Replacements in a minibinder against a Sphingopyxis DUF2312 domain-containing protein

Target sequence: MTVEEEMKERALAEFDRLVEEKETETRLLLAAQGRSREEIDIYIAACLDNLAKQRADIGQLVSTEIKRAGVPLDYPAKATAHDFH

Starting binder, 69 residues: PLTIEEISNIAYEASKETLENFDEDEEDDDDDDDDDGADSILRRIIRRIEAAITIYFSIFILLVLANNA

Computed backbone of the complex, before any changes:
């Protein structure tokens, strides 16, 4: 497993966790308004459908940020400033 | 009145812009002499995800409430 694959896995896991947390909060909020479970399910399904599209975009975001930053895990800190002046 | 689909699309577009532009001007030039960068990159991505999801649900809820007056 590469660093990129691990970072994507972690980012997507956090996305899923946050979505689940917000879904639970939203269901409680809609129920407190007196909405039926069936209506709440319709609202949540619409939310999840759109968030699934965003989930796919996160994988690309991870790849883009890794390319922009390079692979910093593979090089040590500059212990000797033996360059240029 | 807005349909559920329209409400969801409005929230999605706002969250998408947040995901793409969240760190553009925020805590930008604070310090980048910190760590290895992989950890920093992941934390930045996670902050974007959290902001985008929070904005998505906030807008969704606000529009649902306003729509059902």
């Amino acid at each position: 497993m590469t660093v990129e694959e691990e970072m994507k896995e972690r980012a997507l896991a956090e996305f899923d966790r946050l979505v689940e947390e917000k879904e639970t909060e939203t269901r409680l909020l809609l129920a407190a308004q007196g909405r039926s479970r069936e209506e709440i399910d319709i609202y949540i399904a619409a939310c999840l459908d759109n968030l699934a599209k965003q989930r796919a975009d996160i994988g690309q975001l991870v790849s883009t940020e890794i390319k922009r930053a390079g692979v910093p895990l593979d090089y040590p800190a500059k212990a000797t400033a033996h360059d240029f002046h | 009145p807005l349909t559920i689909e329209e409400i969801s699309n409005i929230a999605y577009e706002a969250s998408k812009e947040t995901l793409e532009n969240f760190d553009e001007d925020e805590e930008d030039d604070d310090d980048d002499d910190d760590d290895d960068g992989a950890d920093s990159i992941l934390r930045r991505i996670i902050r974007r995800i959290e902001a985008a999801i929070t904005i998505y649900f906030s807008i969704f809820i606000l529009l649902v409430l306003a729509n059902n007056a």

The site on this DUF2312 protein is mostly helical. Helix 3 of the binder lies along nonpolar target residues such as M7, F15, L18 and L51, with charged ones such as K22 and E65 alongside. Binder helix 1 meets target Y43 and a more polar stretch around N50 and Q54. All structures and outcomes here are computed predictions that have not been verified by measurement.

1. Is I53P predicted to make this a weaker binder? Result: Yes, a weaker one. In helix 3, binder I53 rests against target F15, L18, V19 and K22, whereas proline reaches only F15 and V19. Proline also lacks the backbone NH that a helix uses for hydrogen bonding, so both packing and helix geometry probably suffer. The starting design remains the running best.

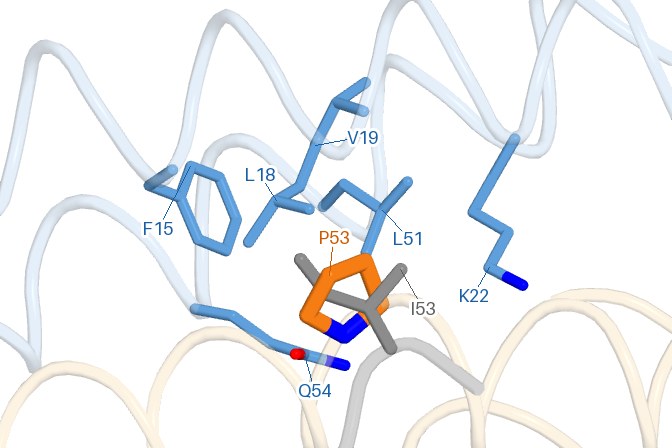
I53P near target F15, L18, V19 and K22, with the old side chain in gray, the new one in orange and target residues in blue. Only one of the repeated predictions is pictured each time, with dashes for its possible hydrogen bonds; the discussion ignores those that don't recur across predictions.

2. Is I45V+E50K expected to increase affinity for the target? Result: No; little change is expected. In helix 3, the smaller V45 still meets target V62 and E65 and adds L61. Binder position 50 leans on target L18 with either charge, which suggests that the carbon portion of the side chain makes this contact. Neither replacement is kept.

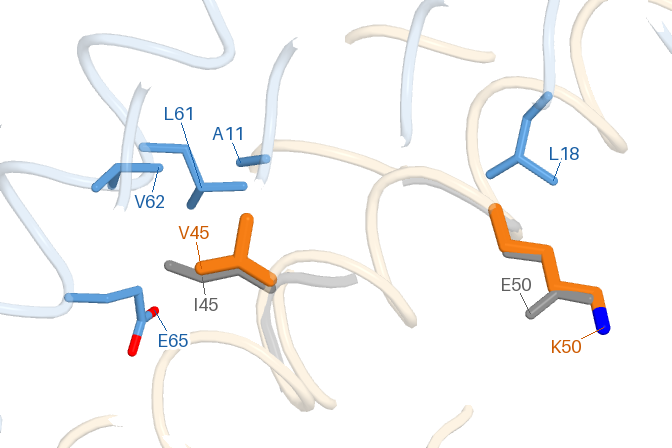
I45V+E50K with target L18, L61, V62 and E65.

3. Which label fits the predicted effect of K16P: beneficial, detrimental or neutral? Result: Detrimental. Binder K16 only grazes target Q54 and D57, and proline makes no lasting contact. Next door, binder S15 loses its hydrogen bond to target Q54, so proline may be distorting helix 1.

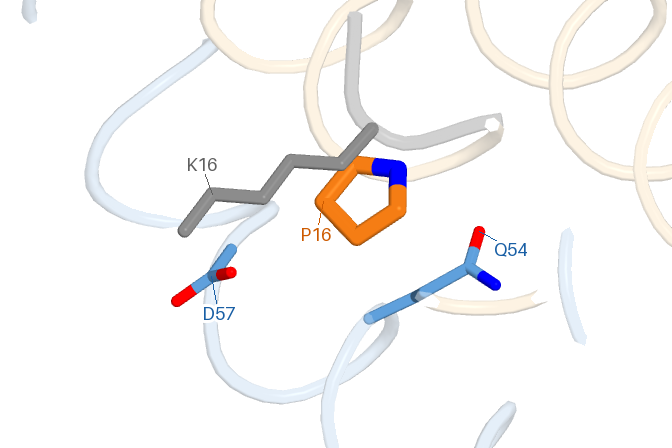
K16P beside target Q54 and D57.

4. What happens to predicted affinity when A38L+L42Y is introduced? Result: It rises. In helix 3, A38 hardly reaches the target, but leucine settles against target V3, M7 and T80. Binder L42 meets target R10, and tyrosine extends that contact to M7, A11 and F84. The larger side chains plausibly cover more of this largely nonpolar patch, though the trial does not separate their contributions. This variant becomes the running best.

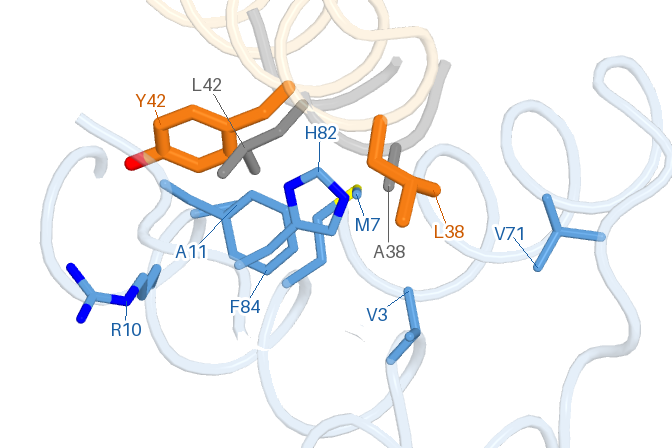
A38L+L42Y among target V3, M7, R10, A11 and F84.

5. Is the S15I variant modelled as a stronger or weaker binder than the running best? Result: Weaker. Serine in helix 1 forms a hydrogen bond to target Q54, while isoleucine, which has no hydroxyl, merely brushes it. Binder N68 gains contacts with target R35 and Y43, but packing loosens at binder S8, L19 and Y42. A small polar side chain seems better suited to facing this glutamine.

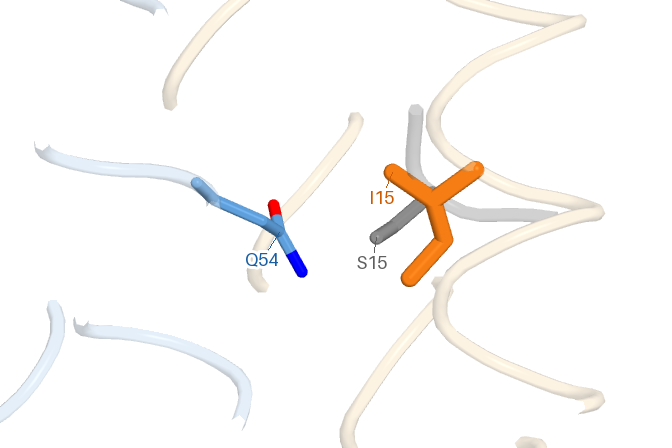
S15I opposite target Q54.

6. Would I45V+I53P be expected to compromise the binder's hold? Result: Yes, severely. Binder V45 loses target L61, and P53 loses target V19 and K22. Proline is the likelier cause, since it is harmful alone in trial 1 and the pair containing I45V is tolerated in trial 2.

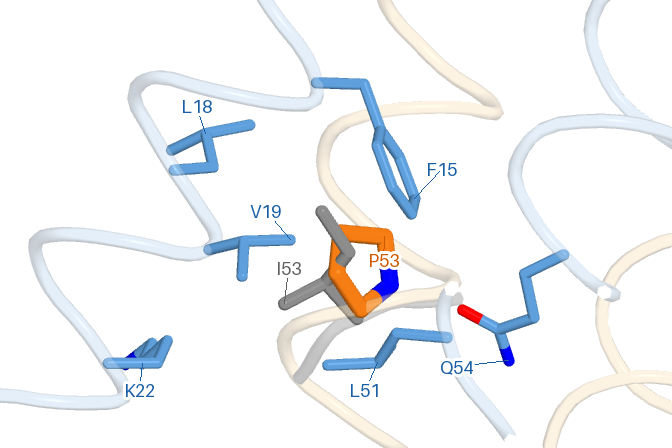
I53P with target F15, L18, V19 and K22.

7. Does I4M+Y42V weaken predicted binding? Result: Yes, it does. In helix 1, methionine keeps target Y43 and A46 but gives up target I42. In helix 3, valine keeps target M7 and R10 but falls short of A11 and F84. Removing the broad aromatic ring may matter, although either replacement could be responsible.

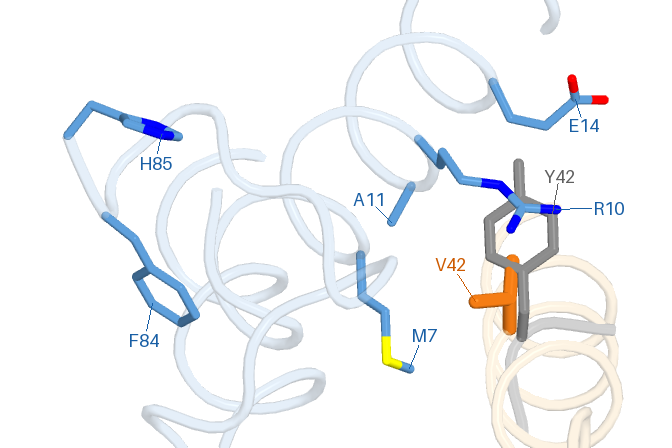
Y42V near target M7, R10, A11 and F84.

8. Is Y12D expected to increase affinity? Result: No; a decrease is expected. Binder Y12, in helix 1, lies across target N50, K53 and Q54 and forms a hydrogen bond to D57. Aspartate keeps target N50 and forms a hydrogen bond to Q54, but no longer reaches K53 or D57. The new bond apparently cannot make up for the ring's surface and reach.

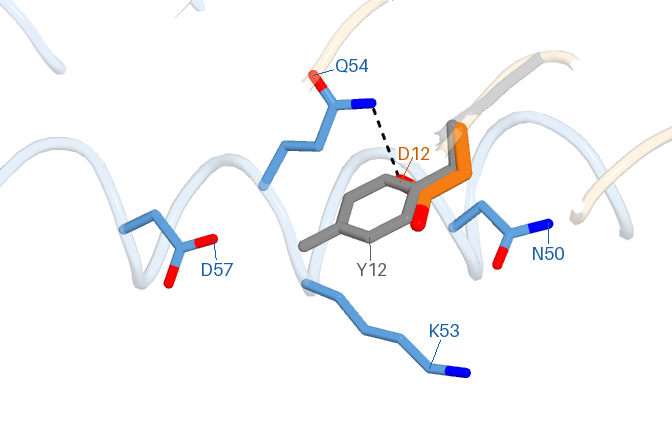
Y12D with target N50, K53, Q54 and D57.

9. Is Y12W+Y42I predicted to be beneficial, detrimental or neutral? Result: Detrimental. Tryptophan retains target N50 and Q54 but loses K53 and the hydrogen bond to D57. Isoleucine retains target M7, R10 and A11 but loses F84. Each replacement removes something a tyrosine provides, so neither can be singled out.

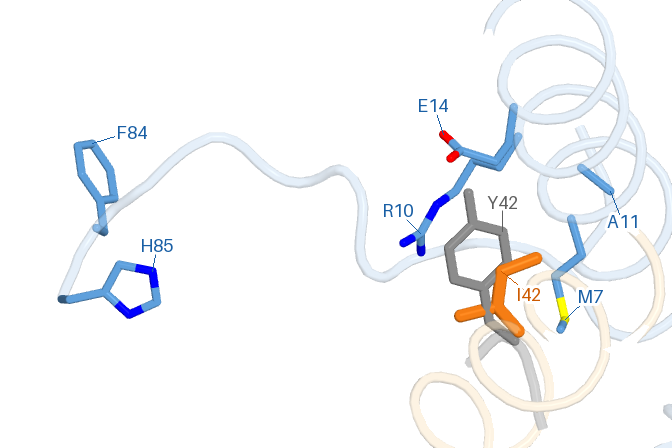
Y42I near target M7, R10, A11 and F84.

10. What happens to computed affinity with L19F+I49V? Result: It falls. In helix 1, phenylalanine stays against target Q54 and L61 but loses the leucine's contacts with D57 and I58. In helix 3, valine holds target F15 and I58 and lets go of A11. A flat ring may fit less well than leucine, but the effects are not separated here.

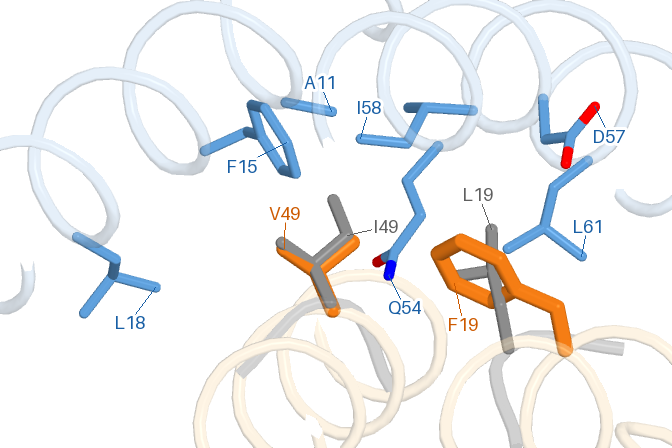
L19F+I49V among target A11, F15, Q54, D57, I58 and L61.

11. Is the D23E variant predicted to bind more strongly or more weakly than the running best? Result: Neither; it is about on par. Binder D23 sits in a loop, forming a salt bridge with target R68 while lying near the like charge of target E65. Glutamate has no persistent contact, so the lost attraction and lost repulsion may cancel. It is not carried forward.

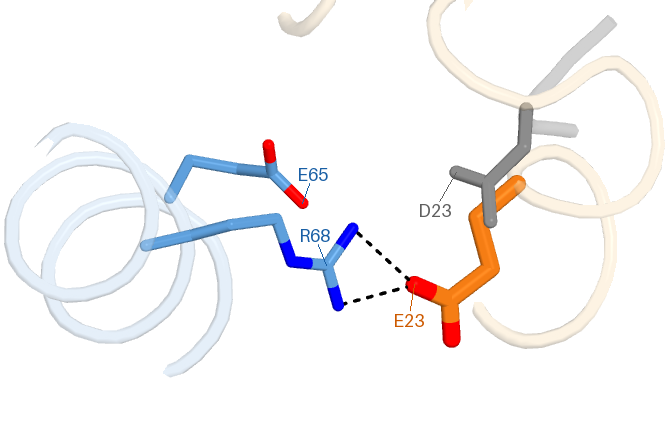
D23E near target E65 and R68.

12. Would F60V+L65K be expected to compromise the binder's hold? Result: No; the hold is predicted to tighten. Toward the end of helix 3, valine keeps target C47 but loses Y43, and lysine lies against target Q33, which leucine only skims. Hydrogen bonds appear from binder N9 to target N50, from binder Y42 to the backbone of target R10, and from the backbone of binder I61 to target Q33. The pair may let the binder seat more comfortably, and both replacements join the running best.

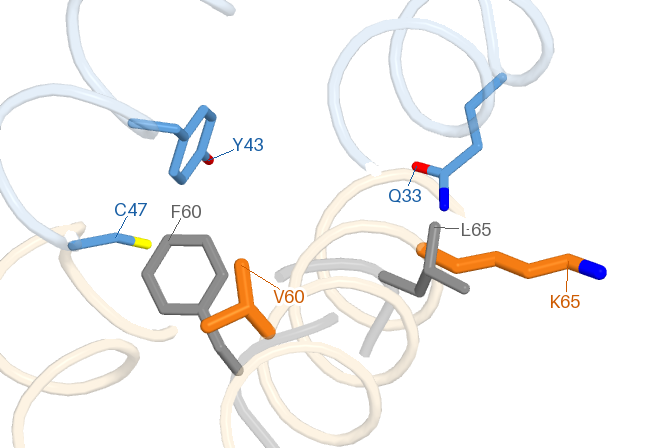
F60V+L65K with target Q33, Y43 and C47.

13. Is I41F+Y56F predicted to give a weaker binder? Result: Yes, weaker. Both helix 3 positions keep their partners, with F41 adding target I66 and F56 adding target N50, so the local contacts do not explain the decline. Elsewhere, binder N9 loses its bond to target N50, binder L38 leaves target H82, and binder Y42 leaves target F84, perhaps reflecting a less favorable seating.

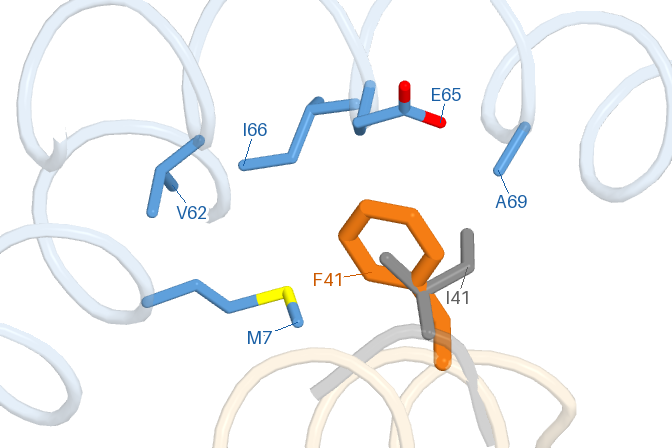
I41F among target M7, E65, I66 and A69.

14. Is D23E+L38A expected to raise affinity? Result: No; a drop is expected. Binder position 23 has no stable contact before or after. Binder L38 now touches target V3, V71 and H82, while alanine meets only L73. Because D23E alone is neutral in trial 11, the loss of leucine's nonpolar bulk is the probable cause.

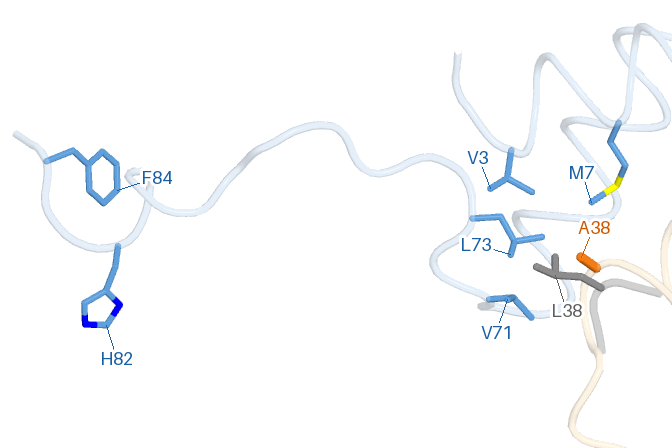
L38A with target V3, V71, L73 and H82.

15. Which label fits the modelled effect of Y56N: beneficial, detrimental or neutral? Result: Beneficial. Asparagine keeps target L51 and gives up C47. Along helix 3, binder I53 gains target L51, binder F57 gains target E23, and binder V60 gains target Y43, although helix 1 loses hydrogen bonds from N9 and Y12. Removing the bulky ring may let its neighbors approach the target more closely. Y56N joins the running best.

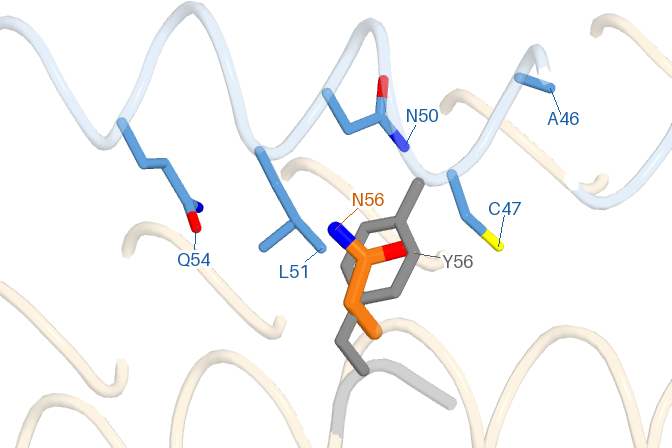
Y56N beside target C47, N50 and L51.

16. What happens to predicted affinity when I49A is introduced? Result: It holds about steady. Alanine still touches target F15 and I58, as isoleucine does. Binder L19 and I45 also pick up target I58, which may offset the smaller side chain and some packing lost elsewhere. The running best keeps I49.

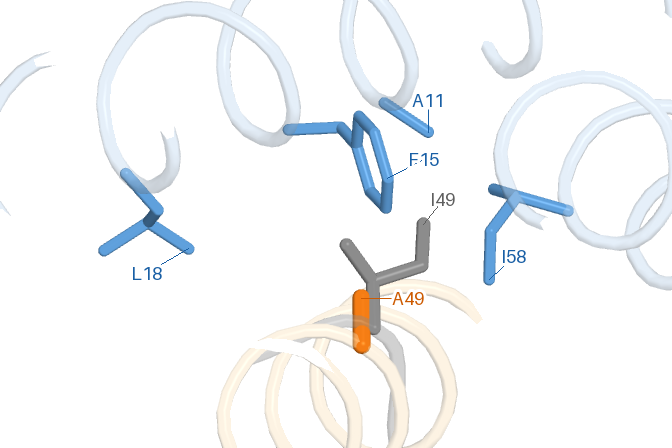
I49A near target F15 and I58.

17. Is the E50K+I53P variant computed to be a stronger or weaker binder than the running best? Result: Far weaker. Binder K50 still meets target L18, but P53 loses its place against target F15, L18, V19, K22 and L51. Binder I55 now meets target F15 and L18, suggesting that the helix has turned or shifted. Given trials 1 and 2, proline is again the main suspect.

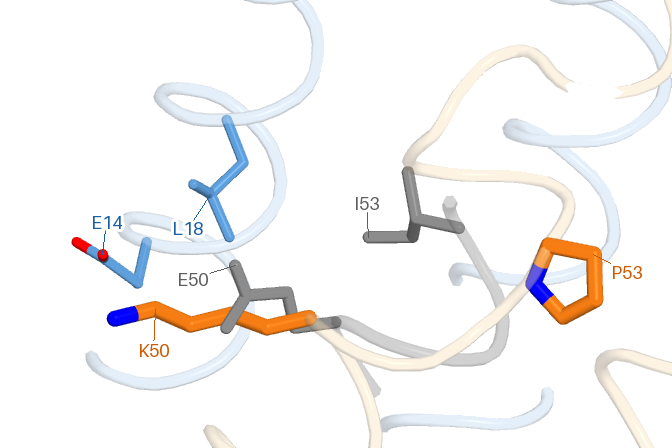
E50K+I53P near target E14 and L18, with the old binder laid onto the new pose.

18. Would Y12H+F22I be expected to compromise the binder's hold? Result: Yes, a looser hold is predicted. Histidine keeps target N50 but loses the tyrosine's contact with K53. Binder position 22, in a loop, makes no consistent target contact in either form. The smaller ring at position 12 is a plausible cause, though an effect of F22I on the binder itself cannot be excluded.

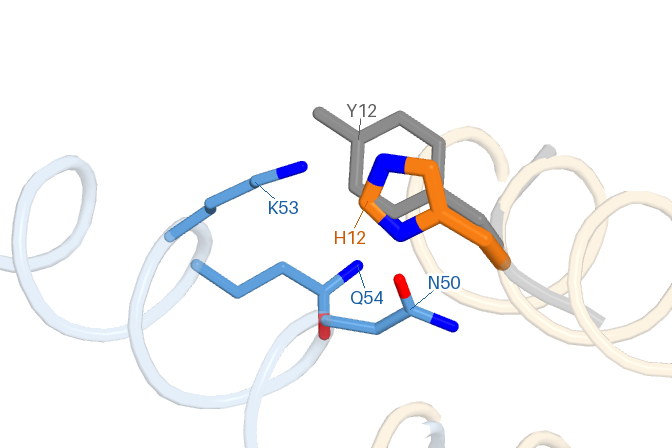
Y12H with target N50, K53 and Q54.

The best design overall comes from trial 15 and carries A38L+L42Y+Y56N+F60V+L65K. It is predicted to bind far better than the starting design, and its interface is modelled with confidence.

Final sequence: PLTIEEISNIAYEASKETLENFDEDEEDDDDDDDDDGLDSIYRRIIRRIEAAITINFSIVILLVKANNA

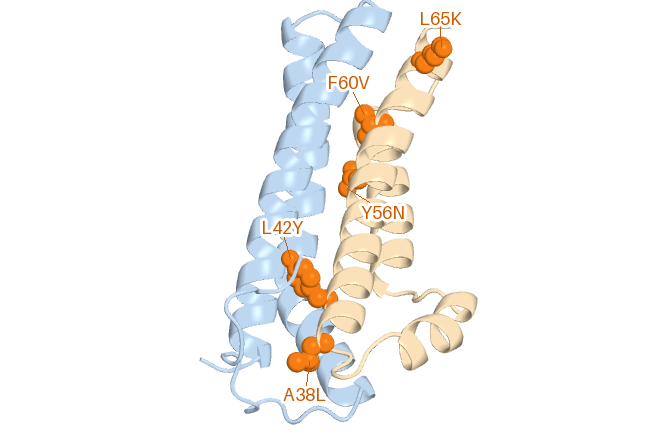
The final complex, with the target in pale blue, the binder in pale orange and the side chains that differ from the start as orange spheres.

The predictions favor a binder whose helix 3 runs unbroken along the target. At one end they favor leucine at 38 and tyrosine at 42, covering target V3, M7, R10 and F84. In the middle, binder I53 sits against target F15, L18 and V19. Binder I41, I45, F57 and I61 extend the nonpolar face, and binder R48 pairs with target E65. More bulk is not always preferred: asparagine does better than tyrosine at 56, valine at 60 is favored together with lysine at 65, and position 49 tolerates alanine.

On helix 1, the predictions favor keeping tyrosine at 12 against target N50 and K53, and a small hydrogen-bonding serine at 15 opposite target Q54. They argue against proline at binder positions 16 and 53, isoleucine at 15 and aspartate at 12. Less directly, because those replacements come in pairs, they also argue against shrinking binder L38 or Y42.